The starting design was a nanobody of 113 residues, modelled against a periplasmic protein with its CDRs and part of its framework resting along a helix and a neighbouring strand. Every structure and every effect on binding described here came from computation, not experiment.

Target sequence: MEKKITLYIVALASVVSAIDAESVKVTDGIHAVKTGVEIDGVPFTSKRQALDAVELTAKFGLETVVCSQKRVVKLA

Starting nanobody sequence: QVQLVESGGGLVQPGRSLRLSCAASGYISSIKIVAWYRQAPGKQRELVASIINELLTGYADSVKGRFTISRDNGKNTVYLQMNSLKPEDTAVYYCNVYSYKYWGQGTQVTVSS

Folding the sequences together gives this model.
């Protein structure tokens, strides 16, 4: 049985800007990234936690964004 | 629920080093965002350093180049290495999960000749 989940990946803005533009769609500040594209960042299953990470990194002058990416996982 | 306990504080002379530890009572690998804060008498608690997983570290301007945050998932511990300590670093130091509202006792760091 397969289940689709959404990951919220916090990455440096520079990392995300290097991703092929055809693989990314921005809606309401979230960078939806095509499944299978590798993102060098910190994954969360909670959007709130990802937004908290962006807030925290901003306090230290780091520019980060939240990427969303759907994954298919097999359930045992 | 994971509890984080601070240790490693002490009284040291200016220019010396201390390493603070933040030990977890549960699996620290389930905690993605850990931060060190400090509070001097009569001042608001301030954010000092943070680590997000093992990838993103951040430091307050007053400690950049002197303090290093790291984590060792094998020991369930987050560290704050504090070098070149100054009297201004005197405070109670706390570690916590970012945005968690409950605080531990902290560990006192006193930098004085």
């Amino acid at each position: 049985m397969e289940k689709k989940i959404t990951l919220y990946i916090v990455a440096l803005a520079s990392v995300v800007s290097a991703i092929d533009a055809e693989s990314v769609k921005v809606t309401d500040g979230i960078h939806a990234v095509k499944t299978g594209v590798e993102i060098d960042g910190v994954p969360f299953t909670s959007k709130r936690q990802a937004l908290d990470a962006v807030e925290l990194t901003a306090k230290f002058g780091l520019e980060t964004v939240v990427c969303s990416q759907k994954r298919v996982v097999k359930l045992a | 629920q994971v509890q984080l306990v601070e240790s490693g504080g002490g009284l040291v002379q200016p220019g010396r080093s201390l390493r603070l530890s933040c030990a977890a009572s549960g699996y620290i690998s389930s905690i993605k965002i850990v931060a060190w804060y400090r509070q001097a008498p009569g001042k608001q608690r301030e954010l000092v350093a943070s680590i997000i997983n093992e990838l993103l570290t951040g430091y307050a301007d007053s400690v950049k180049g002197r303090f290093t945050i790291s984590r060792d998932n094998g020991k369930n511990t987050v560290y704050l290495q504090m070098n070149s300590l100054k009297p201004e670093d005197t405070a109670v130091y706390y570690c916590n999960v970012y945005s968690y509202k409950y605080w531990g006792q902290g560990t006192q760091v006193t930098v004085s000749s």

Residues are numbered sequentially along each chain, not by an antibody scheme, and substitutions always refer to the binder. In CDR1, Lys32 hydrogen bonded to the backbone of target Pro43 and touched target Phe44, while Ile33 lay against target Phe44 and Ala53. Framework Leu47 covered Leu56, Lys59 and Phe60 of the target helix. In CDR2, Ser50 met target Leu56 and Phe60, Ile52 met target Ala53 and Leu56, and Asn53 reached Val42 on the target strand. From CDR3, Tyr98 lay across target Asp52 and Leu56 and hydrogen bonded to target Glu55. Each step was made on, and compared with, the best design up to that point, called the working design.

The first step, G58D, was expected to hurt binding severely. Gly58 in CDR2 had only grazed target Phe60, and with aspartate there the model could not place the nanobody reliably. A carboxylate beside a nonpolar ring may have lost water without finding a partner. The substitution was dropped.

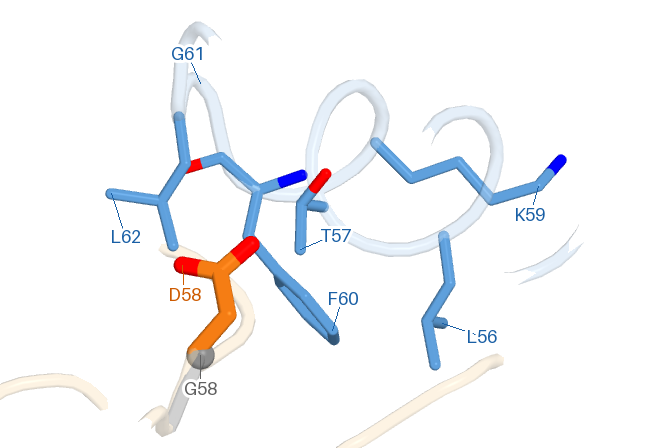
G58D laid onto the earlier pose near target Leu56, Lys59, Phe60 and Leu62, with the old side chain in gray, the new one in orange and target residues in blue. Here and below, any dashes link polar atoms that lie close in one sampled model; the description keeps to bonds found in a majority of the models.

Y59V left the predicted binding about the same. Binder residue 59 skimmed target Phe60 whether it was tyrosine or valine, which suggested that the ring contributed little. Binder Leu56 settled against target Thr57, but this brought no clear benefit, and Tyr59 stayed.

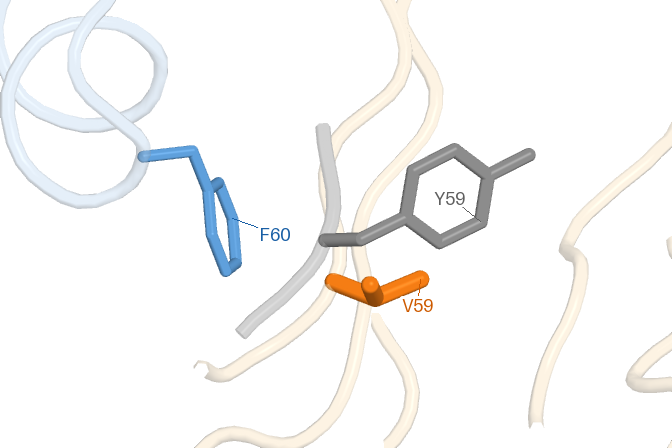
Y59V beside target Phe60.

With G58S and Y98L together, the nanobody was less likely to bind, by the model. No dependable pose emerged. Serine added a small polar group near target Phe60, while leucine removed the ring that had covered target Asp52 and Leu56 and the hydroxyl available to target Glu55. Either could have been responsible, and neither was kept.

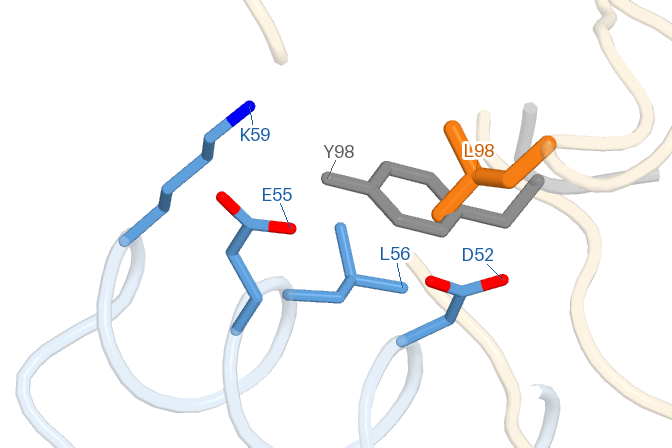
Y98L with target Asp52, Glu55, Leu56 and Lys59.

The pairing of I52M with Y98V was expected to give a weaker binder. It replaced the branched side chain against target Ala53 and Leu56 with a more flexible one, and the tyrosine with a residue probably too short to span the same stretch of helix. The pose was too uncertain to show new contacts, and the working design stood.

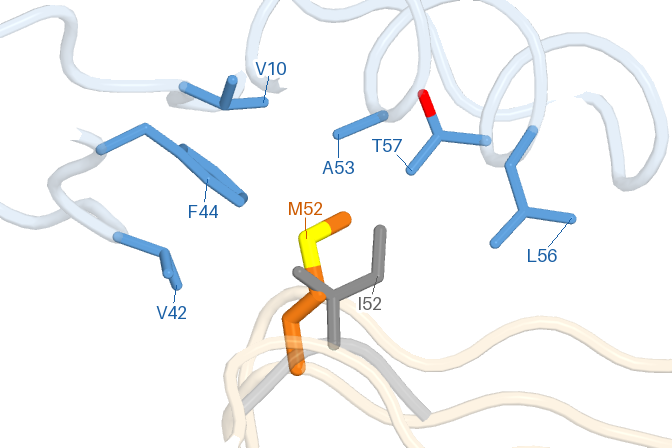
I52M among target Val42, Phe44, Ala53, Leu56 and Thr57.

Three CDR2 substitutions came next, S50R, L56G and Y59F, and the model found the result much less likely to bind. Ser50 had fitted against target Leu56 and Phe60, where a long, charged arginine would plausibly be crowded. Binder Leu56 and Tyr59 had only brushed target Thr57 and Phe60, respectively, although glycine could also have loosened the loop. The causes could not be separated, no credible pose remained, and all three were discarded.

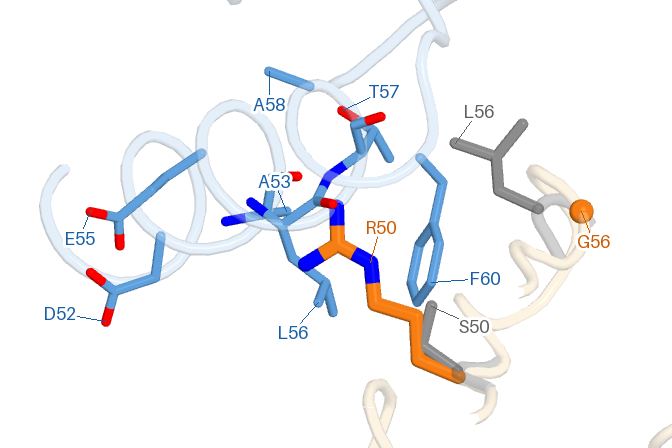
S50R and L56G laid onto the earlier pose near target Glu55, Leu56, Thr57 and Phe60.

L56V combined with Y98V was expected to hurt. Binder Leu56 had little contact to lose at target Thr57, whereas Tyr98 had both packing and a hydrogen bond, and again the complex could not be modelled with confidence. Suspicion fell on the missing tyrosine, though it had not been changed alone. The pair was set aside.

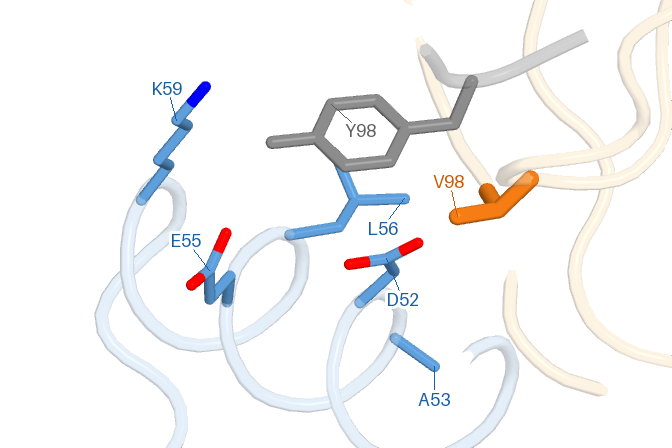
Y98V facing target Asp52, Glu55, Leu56 and Lys59.

Introducing N53D and G58P made the nanobody more likely to bind, by the model. Asp53 touched target Val42 just as asparagine had. Pro58 packed against target Phe60, which glycine had hardly reached, and binder Tyr98 gained a hydrogen bond to target Lys59. Proline offers a nonpolar ring and restricts the backbone, so it may have suited this spot in a way that aspartate had not, although its effect was not separated from that of N53D. Both entered the working design.

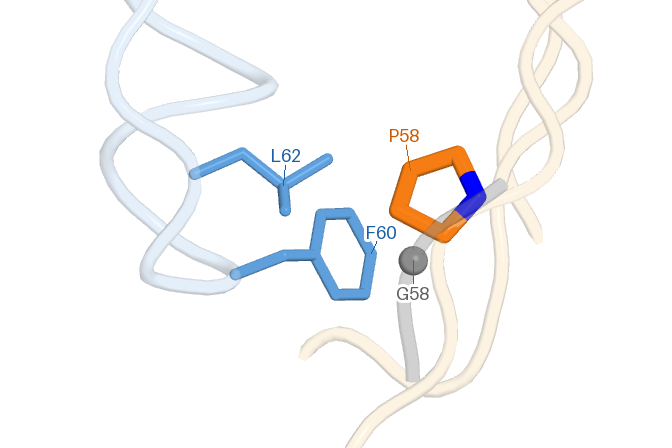
G58P next to target Phe60 and Leu62.

I52T with S99H was expected to yield a far weaker binder. Ile52 had been resting on target Leu56, and threonine offered that nonpolar surface less carbon and a hydroxyl. Ser99 in CDR3 had been just within reach of target Asp52. With no trustworthy pose, the part played by histidine was unknown, and neither substitution was retained.

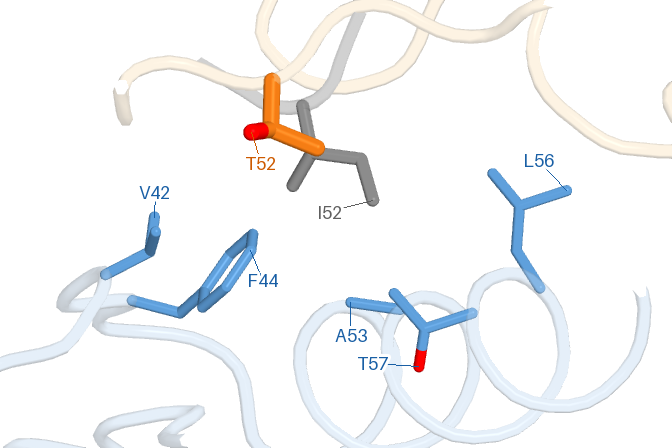
I52T laid onto the earlier pose, with target Val42, Phe44, Ala53, Leu56 and Thr57.

On its own, L56F was expected to help. In the working design, binder Leu56 now lay against target Val42. Phenylalanine kept that contact and extended to target Val10, Ala11 and Leu12, while binder Leu55 came to rest on target Gly41. The larger ring apparently covered a hydrophobic patch on the strands that leucine had only begun to reach. Phe56 was carried forward.

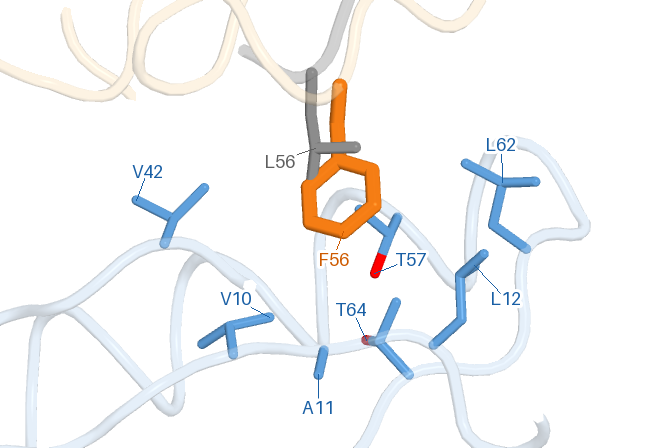
L56F with target Val10, Ala11, Leu12, Val42 and Leu62.

The next step combined I33L, Y98F and S99K, and the result was expected to be a stronger binder. Leu33 kept the contacts with target Phe44 and Ala53 and added target Asp52, although binder Ile52 lost touch with target Ala53. Phe98 gave up the hydrogen bond to target Lys59 but still lay along target Asp52, Glu55, Leu56 and Lys59. Lys99 formed salt bridges with target Asp52 and Glu55, acidic residues about one helical turn apart, where serine had made almost no contact. Charge pairing was a plausible source of the gain, but the three substitutions were tested, and adopted, as a set.

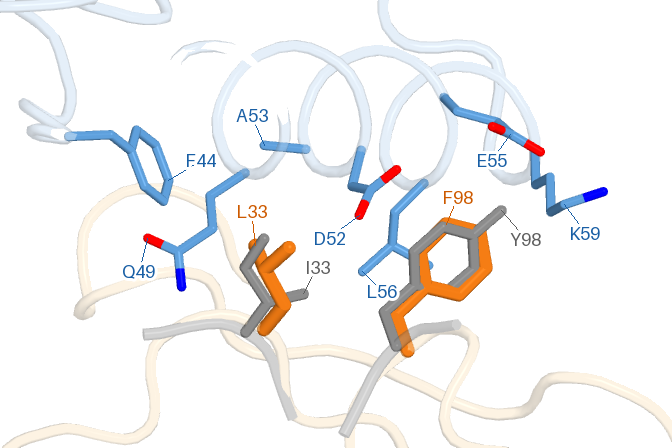
Y98F and I33L along target Phe44, Asp52, Ala53, Glu55, Leu56 and Lys59.

L33F, L55E and Y59L together were expected neither to help nor to hurt appreciably. Phe33 added target Gln49 and Leu56 to the contacts of leucine, binder Ile52 reached target Thr57, and binder Phe56 traded target Val10 for Leu62. However, Glu55 of the binder did not hold the packing that leucine had made on target Gly41 and Val42, and binder Lys32 lost its hold on target Pro43 and Phe44. Residue 59 remained at the fringe of target Phe60. Gains and losses may have cancelled, and the working design was unchanged.

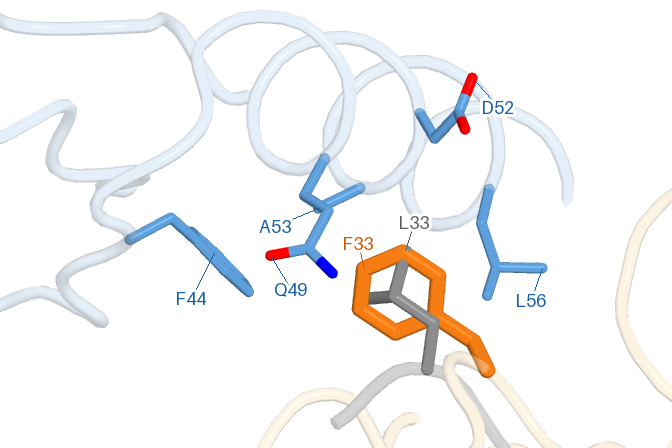
L33F among target Phe44, Gln49, Asp52, Ala53 and Leu56.

After I31E, the nanobody was about as likely to bind as before, by the model. Ile31 in CDR1 had made no lasting contact, whereas glutamate packed on target Phe44 and Thr45 and hydrogen bonded to both the backbone and side chain of Thr45. Binder Leu33 also gained target Leu56, and binder Phe56 gained target Leu62 and Thr64. Yet binder Lys32 again let go of target Pro43 and Phe44, and binder Leu55 left target Gly41. The new bonds seemed to replace existing interactions instead of adding to them, and Ile31 was kept.

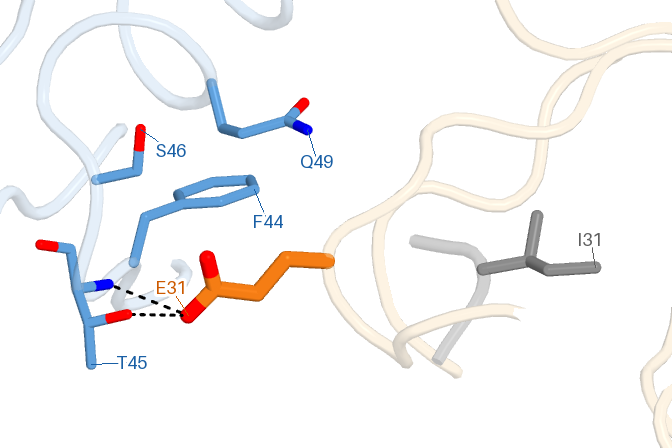
I31E near target Phe44, Thr45 and Gln49, with the old binder laid onto the new pose.

L33M with F98Y was expected to help binding. Met33 gave up target Phe44, kept Asp52 and Ala53, and added Gln49 and Leu56, its flexible chain perhaps following the helix more closely. The restored Tyr98 retained all the packing of phenylalanine and hydrogen bonded to target Glu55. Binder Lys32 held its contacts this time. Either substitution could have contributed, and the pair joined the working design.

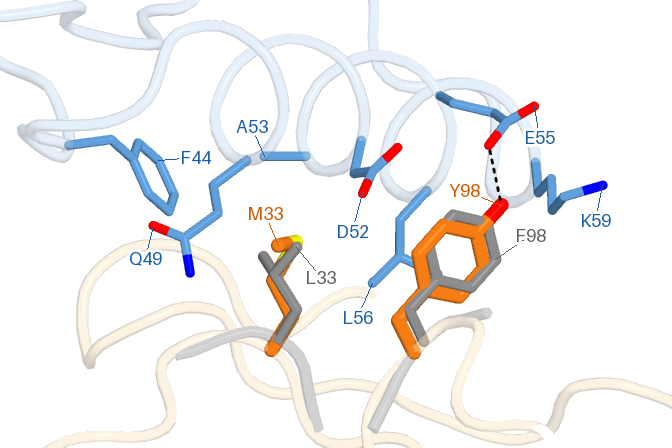
F98Y and L33M against target Gln49, Asp52, Ala53, Glu55, Leu56 and Lys59.

Y98I alone made the design far less likely to bind, by the model. Tyrosine had spanned target Asp52, Glu55, Leu56 and Lys59, but isoleucine touched only Leu56 and could make no side-chain hydrogen bond. Since phenylalanine had been tolerated, the broad ring probably mattered more than the hydroxyl. This reading also fitted the earlier predicted losses in variants carrying leucine or valine here. Tyr98 remained.

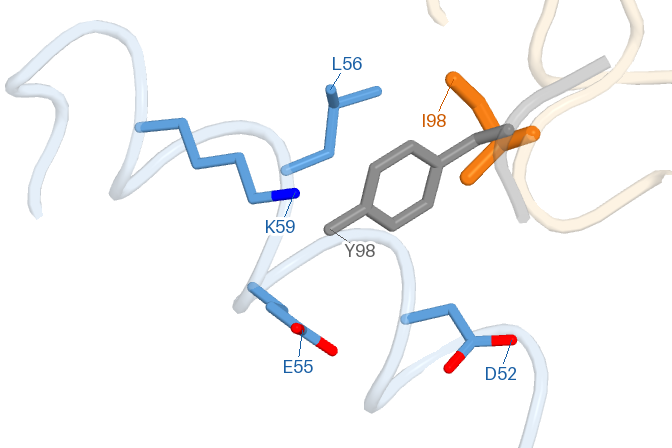
Y98I opposite target Asp52, Glu55, Leu56 and Lys59.

A much weaker binder was expected from P58L and Y98D. The pose shifted, with Leu58 no longer holding target Phe60 and Asp98 making no stable contact with the helix. Binder Lys99 lost its packing and salt bridge with target Asp52, and binder Phe56 lost target Ala11. Besides lacking the ring, aspartate may have been repelled by target Asp52 and Glu55. Both substitutions were rejected.

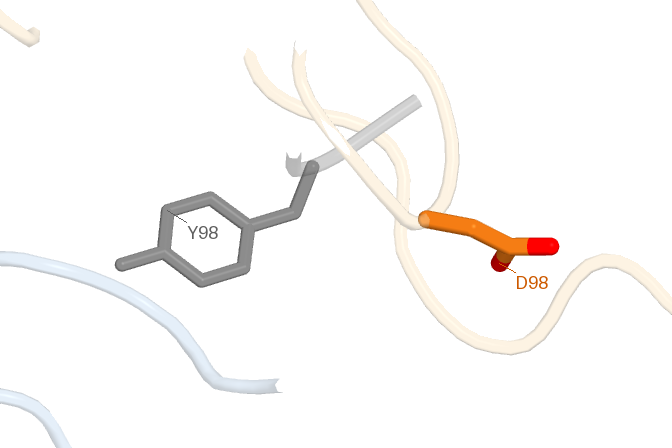
Y98D with the old binder laid onto the new pose, where no target residue lies close enough to be drawn.

L55I and Y98H were together expected to hurt greatly. Ile55 kept target Val42 but lost Gly41. His98 packed on target Asp52 and Leu56 and hydrogen bonded to the Asp52 backbone, yet missed target Glu55 and Lys59. A smaller, more polar ring seemed a poor replacement for tyrosine, though L55I may have shared in the loss. Neither was taken forward.

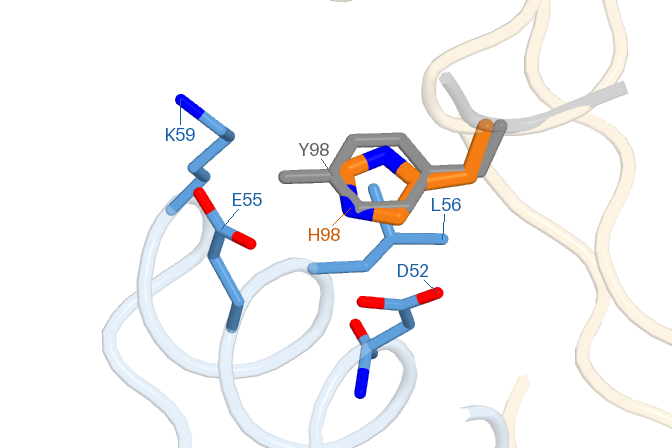
Y98H with target Asp52, Glu55, Leu56 and Lys59.

By the model, K32W, P58M and Y98R left the nanobody much less likely to bind. Trp32 lost the hydrogen bond to target Pro43 and the packing on target Phe44, and binder Met33 slipped off target Gln49. Arg98 found no steady partner despite the acidic residues on the helix, suggesting that positive charge could not stand in for the ring. Met58 did spread across target Thr57, Phe60 and Leu62, but any benefit was hidden by the other changes. The working design was retained.

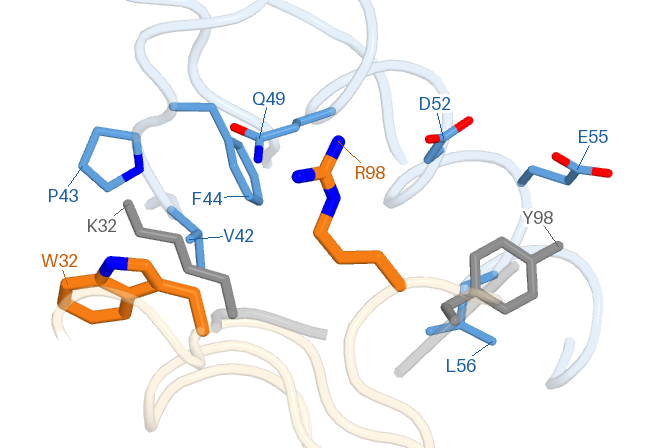
Y98R and K32W with target Pro43, Phe44, Asp52, Glu55 and Leu56.

The combination of L55G, Y59H and K99S was expected to be a weaker binder. Gly55 scarcely met target Val42, where leucine had covered both Gly41 and Val42, and binder Ile52 also lost that valine. His59 remained marginal at target Phe60. Ser99 only brushed target Glu55, so both salt bridges disappeared. Lost packing and lost charge pairing were both plausible causes, and the set was not kept.

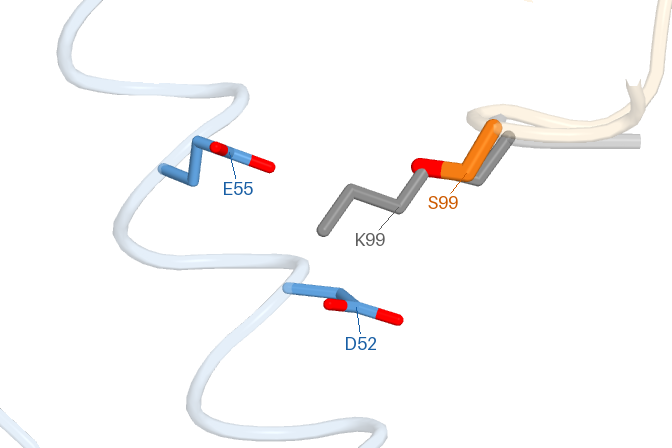
K99S beside target Asp52 and Glu55.

The best design overall was therefore the one produced by L33M and F98Y. It differed from the start by I33M, N53D, L56F, G58P and S99K, had a confidently modelled interface, and was expected to be a far stronger binder.

Final nanobody sequence: QVQLVESGGGLVQPGRSLRLSCAASGYISSIKMVAWYRQAPGKQRELVASIIDELFTPYADSVKGRFTISRDNGKNTVYLQMNSLKPEDTAVYYCNVYKYKYWGQGTQVTVSS

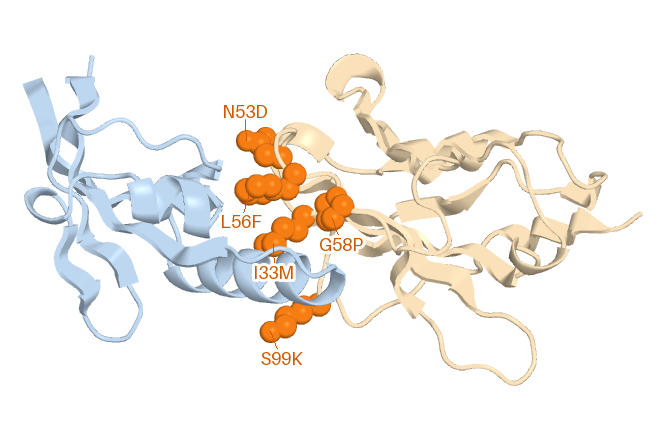
The whole final complex, with the target in pale blue, the binder in pale orange and the side chains that differ from the start as orange spheres.

For this target, the predictions favored a binder that covered both the helix and the adjacent strands. The clearest preferences were for a large aromatic ring at binder position 98, tyrosine or phenylalanine, across target Asp52, Glu55, Leu56 and Lys59, and for phenylalanine at binder position 56 on the patch around target Val10, Ala11, Leu12 and Val42. With less direct evidence, they favored lysine at binder position 99 opposite target Asp52 and Glu55, methionine at 33 along the helix, and proline at 58 against target Phe60. Binder Leu47, Ser50 and Ile52 completed the cover of target Leu56, while binder Lys32, Asp53 and Leu55 held the stretch from target Gly41 to Phe44. Binder position 59 appeared tolerant. The predictions argued against aspartate at binder position 58 and against aliphatic, charged or smaller polar residues at 98. More tentatively, they disfavored a bulky charge at 50, a polar residue at 52, and new contacts won at the expense of those made by binder Lys32 and Leu55.